Changing an antibody's contacts with an L7ae-like ribosomal protein

The target, a 50S ribosomal protein L7ae-like protein from Bacillales: MSYEKVFQANKTIIGTKQTVKAIPKNLVKEIFVALDADDRVIQPAIQTAKEHKVKITFVESKKELGKAVGLSVAAAVVALAV

The starting antibody Fv, numbered sequentially along each chain: VH: QVQLQQSGPELVKPGASVKMSCKASGYTFNFHYIGWVKQRTGQGLEWIGEIFPYIGLAYYNEKFKDKATLTADKSSNTAYMQLSSLTSEDSAVYFCARIVEEDDTRKWYWGQGTTVTVSS VL: DIELTQSPASLSASVGETVTITCRASGNVKKYLAWYQQKQGKSPQLLVYKASILADGVPSRFSGSGSGTQYSLKINSLQPEDFGSYYCQHSEDQFETTFGGGTKLEIK

In silico complex, binder last:
Amino acid sequence: MSYEKVFQANKTIIGTKQTVKAIPKNLVKEIFVALDADDRVIQPAIQTAKEHKVKITFVESKKELGKAVGLSVAAAVVALAV
Amino acid sequence: QVQLQQSGPELVKPGASVKMSCKASGYTFNFHYIGWVKQRTGQGLEWIGEIFPYIGLAYYNEKFKDKATLTADKSSNTAYMQLSSLTSEDSAVYFCARIVEEDDTRKWYWGQGTTVTVSS
Amino acid sequence: DIELTQSPASLSASVGETVTITCRASGNVKKYLAWYQQKQGKSPQLLVYKASILADGVPSRFSGSGSGTQYSLKINSLQPEDFGSYYCQHSEDQFETTFGGGTKLEIK
């Protein structure tokens, strides 16, 4: 699994709530979801992305996903903006 | 060494259902999409759909949405496809494949196929 | 939805010849195009991905090329083991995967 696409992204949206709000507005081309995150945290983003045909890429580690966007804390969901 | 072992041939009657399996070994089953493909005798390849086994998230070709159901069992490293309301048009070899994806590049590594024969 | 048109549908060639198989997409697939080889009674095997990158263990006599809507697989100096069917594939995400109709390569 690769975090490189997230690291190289020009514009990202961090977190489930912001991602779920952005998807219906056509602001998101792809989401990255950490599989070690709590199901309750990730499921709303997964469901919204599937409903809106937004690509979902799964990664193993929320810690590494957070690092990829320059955070010192974990990120369960990161969206790549259009 | 990565292997997908598919279940054996099926001879079934029209109107029945069949469920076939795709058992994975040699890699983490839960972290790759498993694709499913139909190939009728002497014909090309048709994508049926794919499933992400860790959470059971499935996507379907619209043509097969009412024909095929994809499931997975994490504890046995096995993906399943069920075909319903079988007709002679469903007679085919069905392949599963592990889809290795990096930066939108998707490489398919195929199982050996399961032959389904629908006969009256 | 993307459609892939392969040509020719069948091809006869001698050992040692060079052959080219083409795959035309109905829209720009941005080099997300792969080639698979299928020998009779066997499963497909990856030859080329991302239009031009050879899979591990594939002989260098195979090469892929193309961009946009036009793609080709070239086989230099055909060997007996190269006979079989060839399929192009477009697969970029989980929503759509499309295969070409195939090209059957026979030895003469």

The site had two neighboring parts. Heavy CDR-H1 and CDR-H2 covered a hydrophobic patch around target L35, I46 and F58. CDR-H3 and light CDR-L3 met a lysine-rich region around target K5, K53 and K55. All structures and outcomes here were computed, not measured. Each step was compared with the baseline, the best design up to that point.

The first step combined heavy F31L, F52R and Y54Q, and predicted affinity fell far below the baseline. The original rings had all rested against target L35, with heavy F52 also reaching target F58. The variant could not be placed reliably. Trading these aromatics for smaller or polar side chains may have undermined the hydrophobic contact.

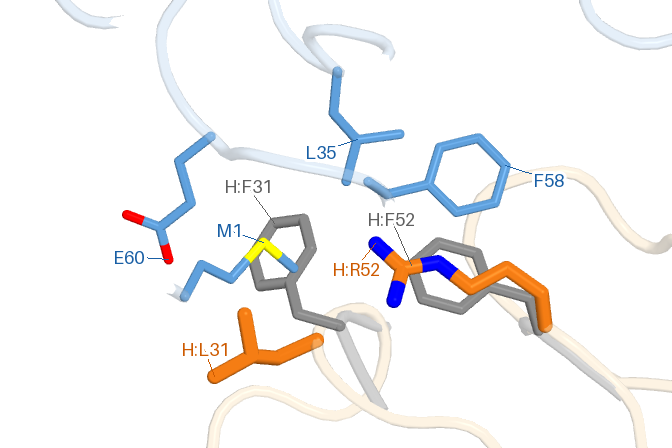
Heavy F31L and F52R, laid onto the earlier pose near target L35 and F58, with old side chains gray, new ones orange and target residues blue. Throughout, dashed lines are the polar contacts of just the one model drawn; the text follows the consensus of the predictions, so the two can differ.

Heavy F31A on its own left predicted binding about flat. The phenylalanine had lain against target M1 and L35, whereas alanine only grazed M1. That ring was apparently dispensable, but the baseline stayed as it was.

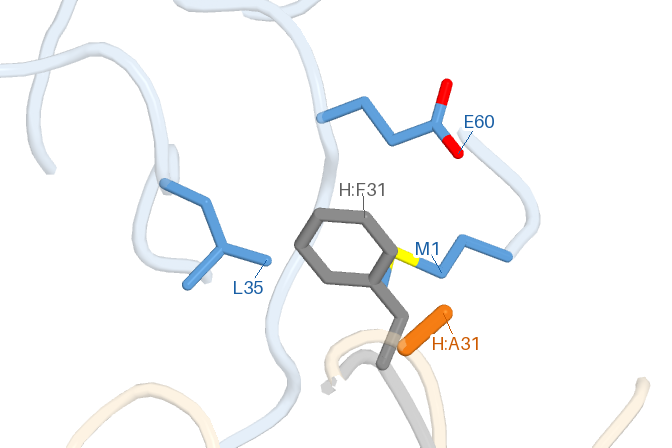
Heavy F31A beside target M1, L35 and E60.

Light E92D with D93E came out as affinity-reducing in the prediction. Position 92 lost its backbone hydrogen bond to target K55, and position 93 drew away from the same lysine. Charge was unchanged, so side-chain length probably mattered to how this loop sat.

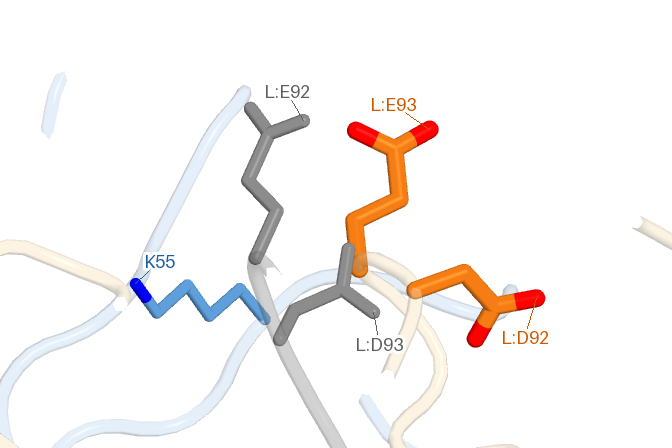
Light E92D and D93E near target K55.

When the binder took on light F95Y, the result was a predicted improvement. Phenylalanine had lain along target K53, V54 and K55. Tyrosine sat against K50, K53 and V54 and hydrogen-bonded to the backbone of target A49 and V54. The added hydroxyl likely anchored the ring to exposed backbone groups. This became the baseline.

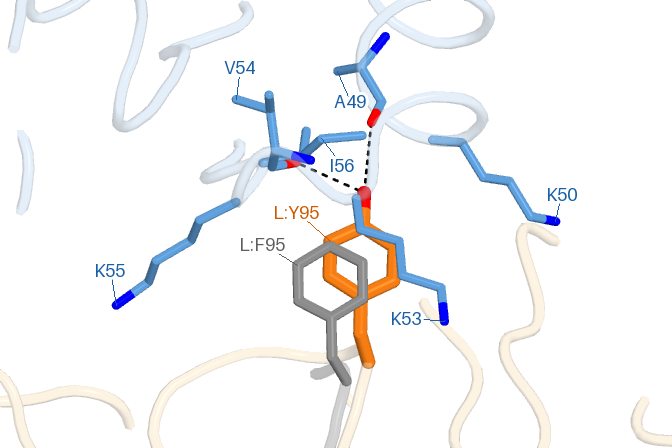
Light F95Y among target A49, K50, K53 and V54.

With heavy F31S, Y54H and I55L, predicted affinity decreased. Serine gave up the contacts with target L35 and E60, while histidine still met L35 and leucine still met target F58. Since alanine had been tolerated at heavy 31, these contacts did not clearly explain the drop.

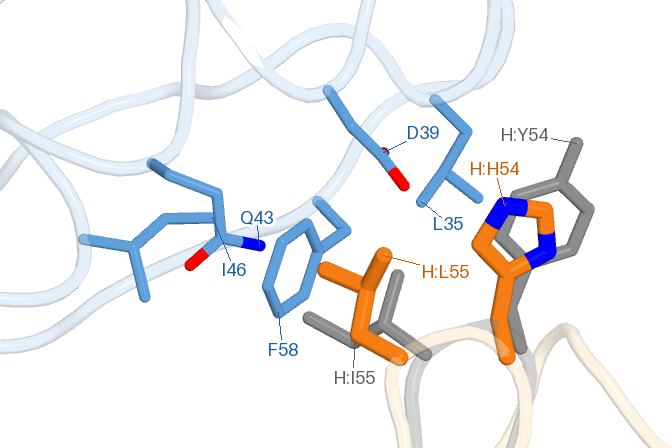
Heavy Y54H and I55L near target L35 and F58.

Heavy L57Y with light D93S and Y95P sent predicted binding far down. No dependable model of the complex emerged. Proline could not have supplied the tyrosine's hydrogen bonds to target A49 and V54 and may have distorted the loop, though the other changes could also have contributed.

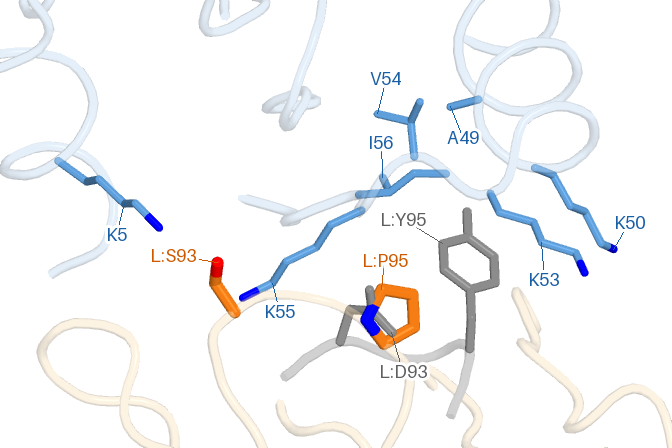
Light D93S and Y95P near target A49, V54 and K55.

Light E92Y was predicted to be roughly affinity-neutral. The backbone hydrogen bond to target K55 survived, and the new ring leaned against that lysine. Negative charge seemed unnecessary at this position. The baseline kept its glutamate.

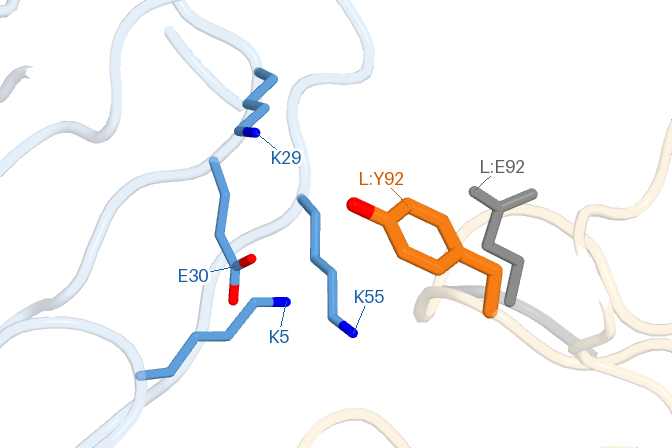
Light E92Y beside target K55.

Giving the binder heavy Y54I and light Y95N produced a predicted loss of binding. Isoleucine maintained contact with target L35. Asparagine, however, reached only target K53, bonding to its backbone instead of that of A49 and V54. Hydrogen bonds from light E92 to target K55 and light Q94 to target I56 also disappeared, suggesting that a short polar residue held the loop less well.

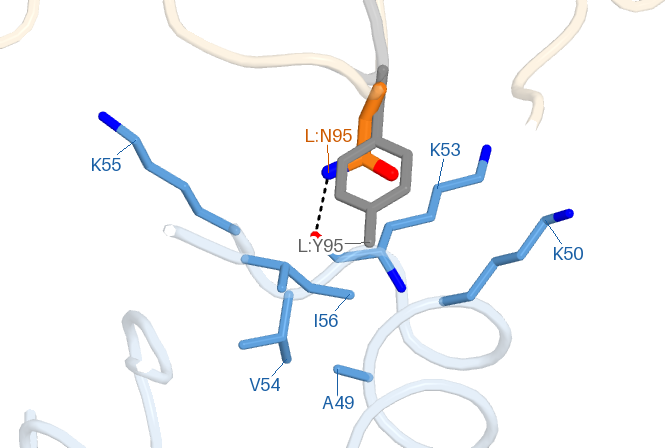
Light Y95N near target A49, K53 and V54.

In the variant with heavy F52V, I55F and D104Q, predicted affinity dropped. Phenylalanine at 55 extended that position's contact from target F58 to L35, I42 and I46, and heavy Y33 gained a hydrogen bond to the target I56 backbone. But valine no longer reached L35, and glutamine lost the salt bridge to target K5. Those losses may have outweighed the gains.

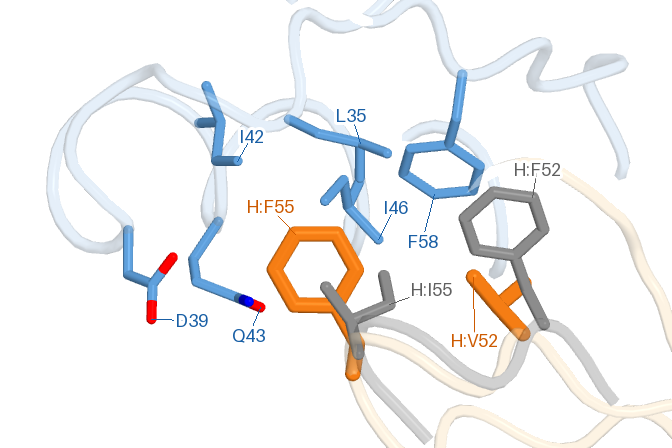
Heavy F52V and I55F against target L35, I42, I46 and F58.

Heavy F52Y with light Y95I put predicted binding far below the baseline. The heavy-chain tyrosine kept target F58 but lost L35. The light-chain isoleucine touched only target K53 and had no hydroxyl to offer the backbone. Heavy Y59 also left target K50, and light E92 lost its bond to target K55, so both parts of the site appeared to loosen.

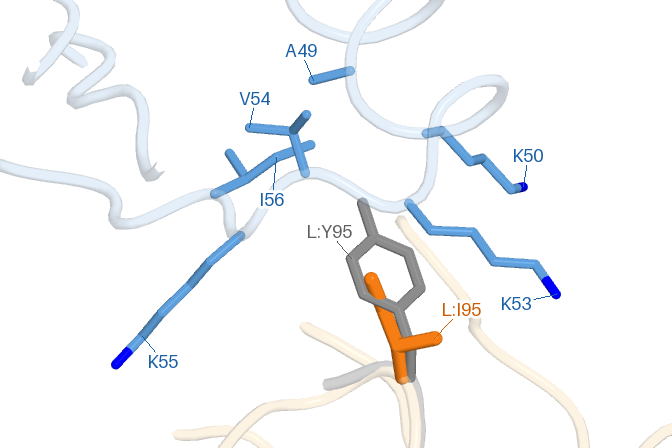
Light Y95I near target A49, K53 and V54.

Heavy F31H, I55Y and A58T together were predicted to enhance affinity. Histidine preserved the contacts with target L35 and E60, and threonine preserved the backbone hydrogen bond to target K50. Tyrosine covered target L35, I42 and F58, where isoleucine had met only F58. Heavy Y33 also settled against F58 and bonded to the target I56 backbone. Fuller coverage of the patch was a plausible cause, though no change was tested alone. All three were carried forward.

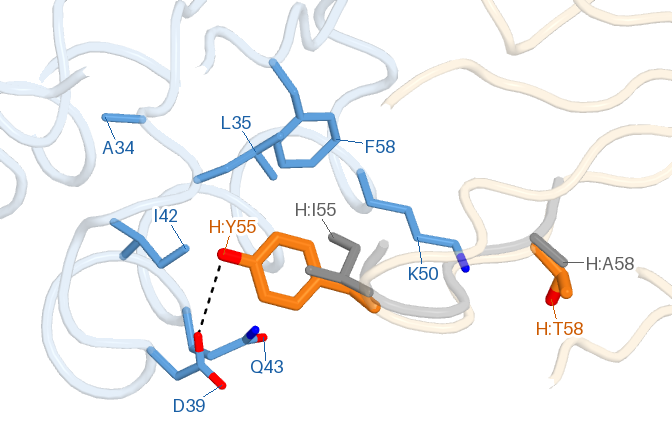
Heavy I55Y and A58T near target L35, I42, K50 and F58.

Adding heavy Y54K and E101D brought a predicted improvement in binding. Lysine gave up the ring's close fit against target L35 but retained a hydrogen bond to its backbone. Aspartate kept the salt bridge to target K55 without sitting close to target E30, as glutamate had. The shorter acid may have eased that repulsion, although the lysine could share the credit. Both entered the baseline.

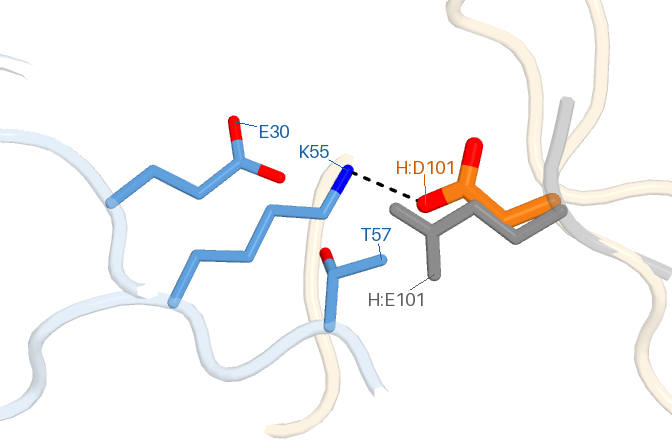
Heavy E101D between target E30 and K55.

With heavy L57D, predicted affinity roughly matched the baseline. Leucine had touched target I46 and F58, while aspartate only brushed I46 and K50. Heavy Y55 picked up contact with I46, perhaps compensating. The leucine was retained.

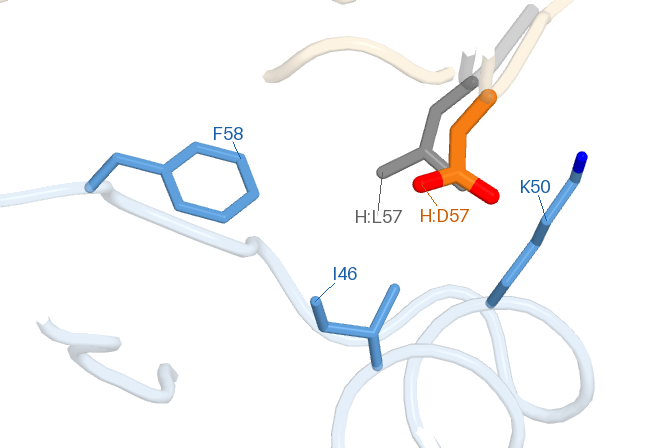
Heavy L57D near target I46, K50 and F58.

Heavy Y33W, Y59R and D104E took predicted binding down. Tryptophan still met target F58 but lost the hydrogen bond to the target I56 backbone, as did light Q94. Arginine replaced a contact with target K50 by a positive charge near target K53, and glutamate lost the salt bridge to target K5. Any of these could have hurt, despite some new contacts elsewhere.

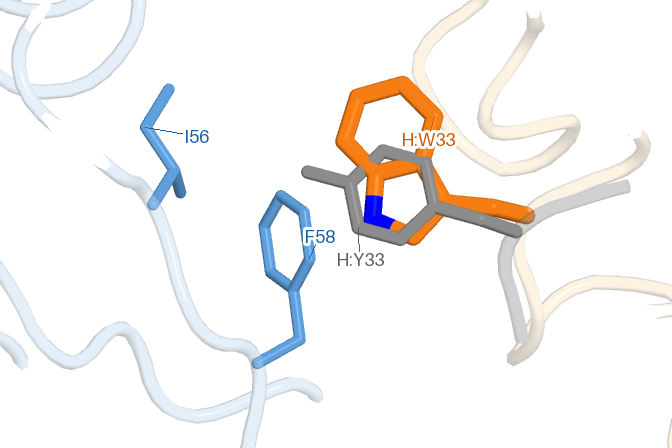
Heavy Y33W beside target I56 and F58.

Heavy H31W with light Y95L was predicted to reduce affinity. Tryptophan stayed against target L35 and E60 but lacked histidine's hydrogen bond to E60. Leucine reached only target K53, losing the bonds to A49 and V54. The heavy Y33 hydrogen bond and heavy D101 salt bridge went too. Again, the light-chain tyrosine seemed hard to replace.

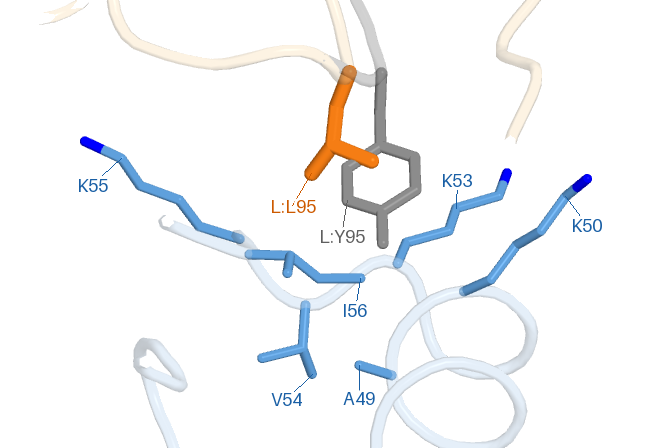
Light Y95L near target A49, K53 and V54.

When the binder took on heavy Y33H, Y55D and L57D, the result was a large predicted loss. Histidine kept target F58 but lost the bond to I56, and aspartate at 55 abandoned target L35, I42 and F58. New salt bridges, from heavy D57 to target K50 and heavy K54 to target D39, did not make up the difference. L57D alone had been tolerated, which pointed toward the missing tyrosines.

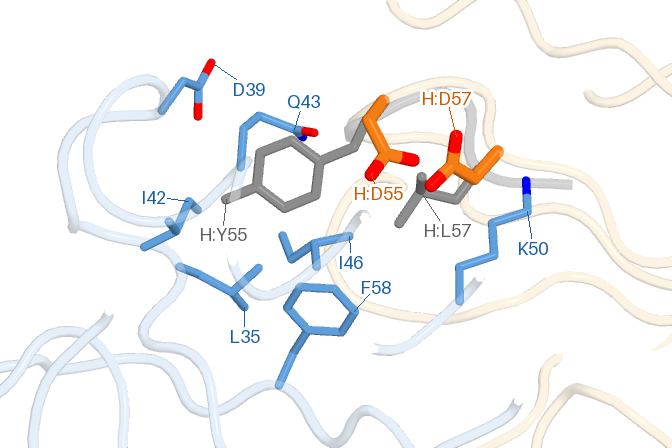
Heavy Y55D and L57D near target L35, I42, K50 and F58.

With heavy Y33Q and Y55H, predicted affinity decreased sharply. Glutamine made no stable contact where tyrosine had engaged target I56 and F58. Histidine still touched F58 and gained a hydrogen bond to target D39, but left L35 and I42. A new polar contact was apparently poor compensation for uncovering the patch.

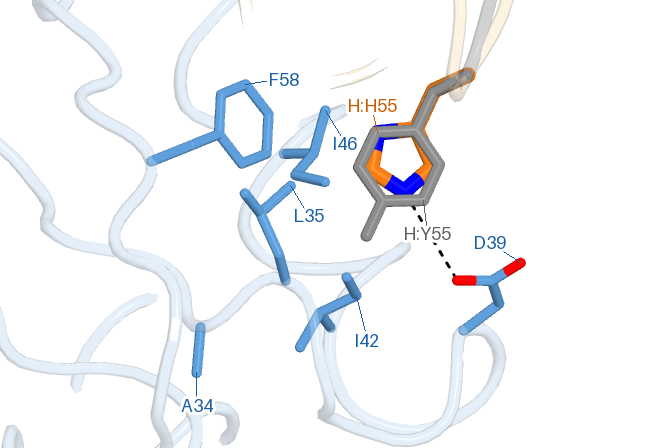
Heavy Y55H near target L35, D39, I42 and F58.

The best design overall carried light F95Y and heavy F31H, Y54K, I55Y, A58T and E101D. It was predicted to bind far better than the start, with a confidently modelled interface.

Its sequence: VH: QVQLQQSGPELVKPGASVKMSCKASGYTFNHHYIGWVKQRTGQGLEWIGEIFPKYGLTYYNEKFKDKATLTADKSSNTAYMQLSSLTSEDSAVYFCARIVDEDDTRKWYWGQGTTVTVSS VL: DIELTQSPASLSASVGETVTITCRASGNVKKYLAWYQQKQGKSPQLLVYKASILADGVPSRFSGSGSGTQYSLKINSLQPEDFGSYYCQHSEDQYETTFGGGTKLEIK

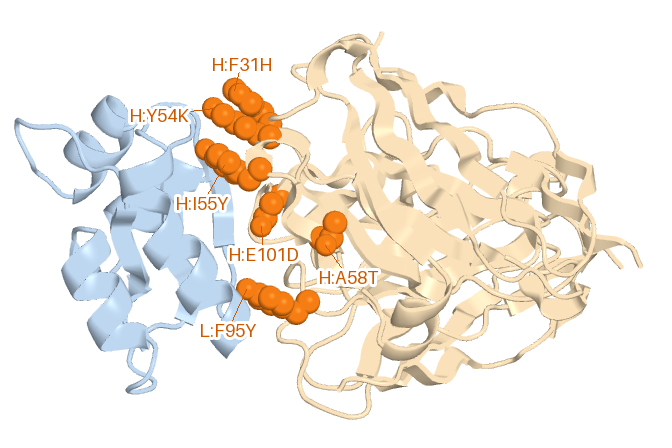
The final complex, with the target pale blue, the binder pale orange and side chains that differ from the start as orange spheres.

For this target, the predictions favored aromatic cover over its hydrophobic patch: heavy F52 on L35 and F58, heavy Y55 on L35, I42 and F58, and heavy Y33 on F58 with a hydrogen bond to the I56 backbone. They also favored tyrosine at light 95, whose hydroxyl could reach the backbone of target A49 and V54. That was the only gain traced to a single change. Among the lysines, they favored short acids, with heavy D101 facing target K55 and heavy D104 facing target K5. Heavy 31, heavy 57 and light 92 each tolerated a very different side chain.

The predictions argued against non-aromatic residues at light 95, small or polar replacements for the heavy-chain rings over the patch, and like charges near target E30 or K53. Those warnings came from combined changes, so they apply more firmly to the overall pattern than to any one residue.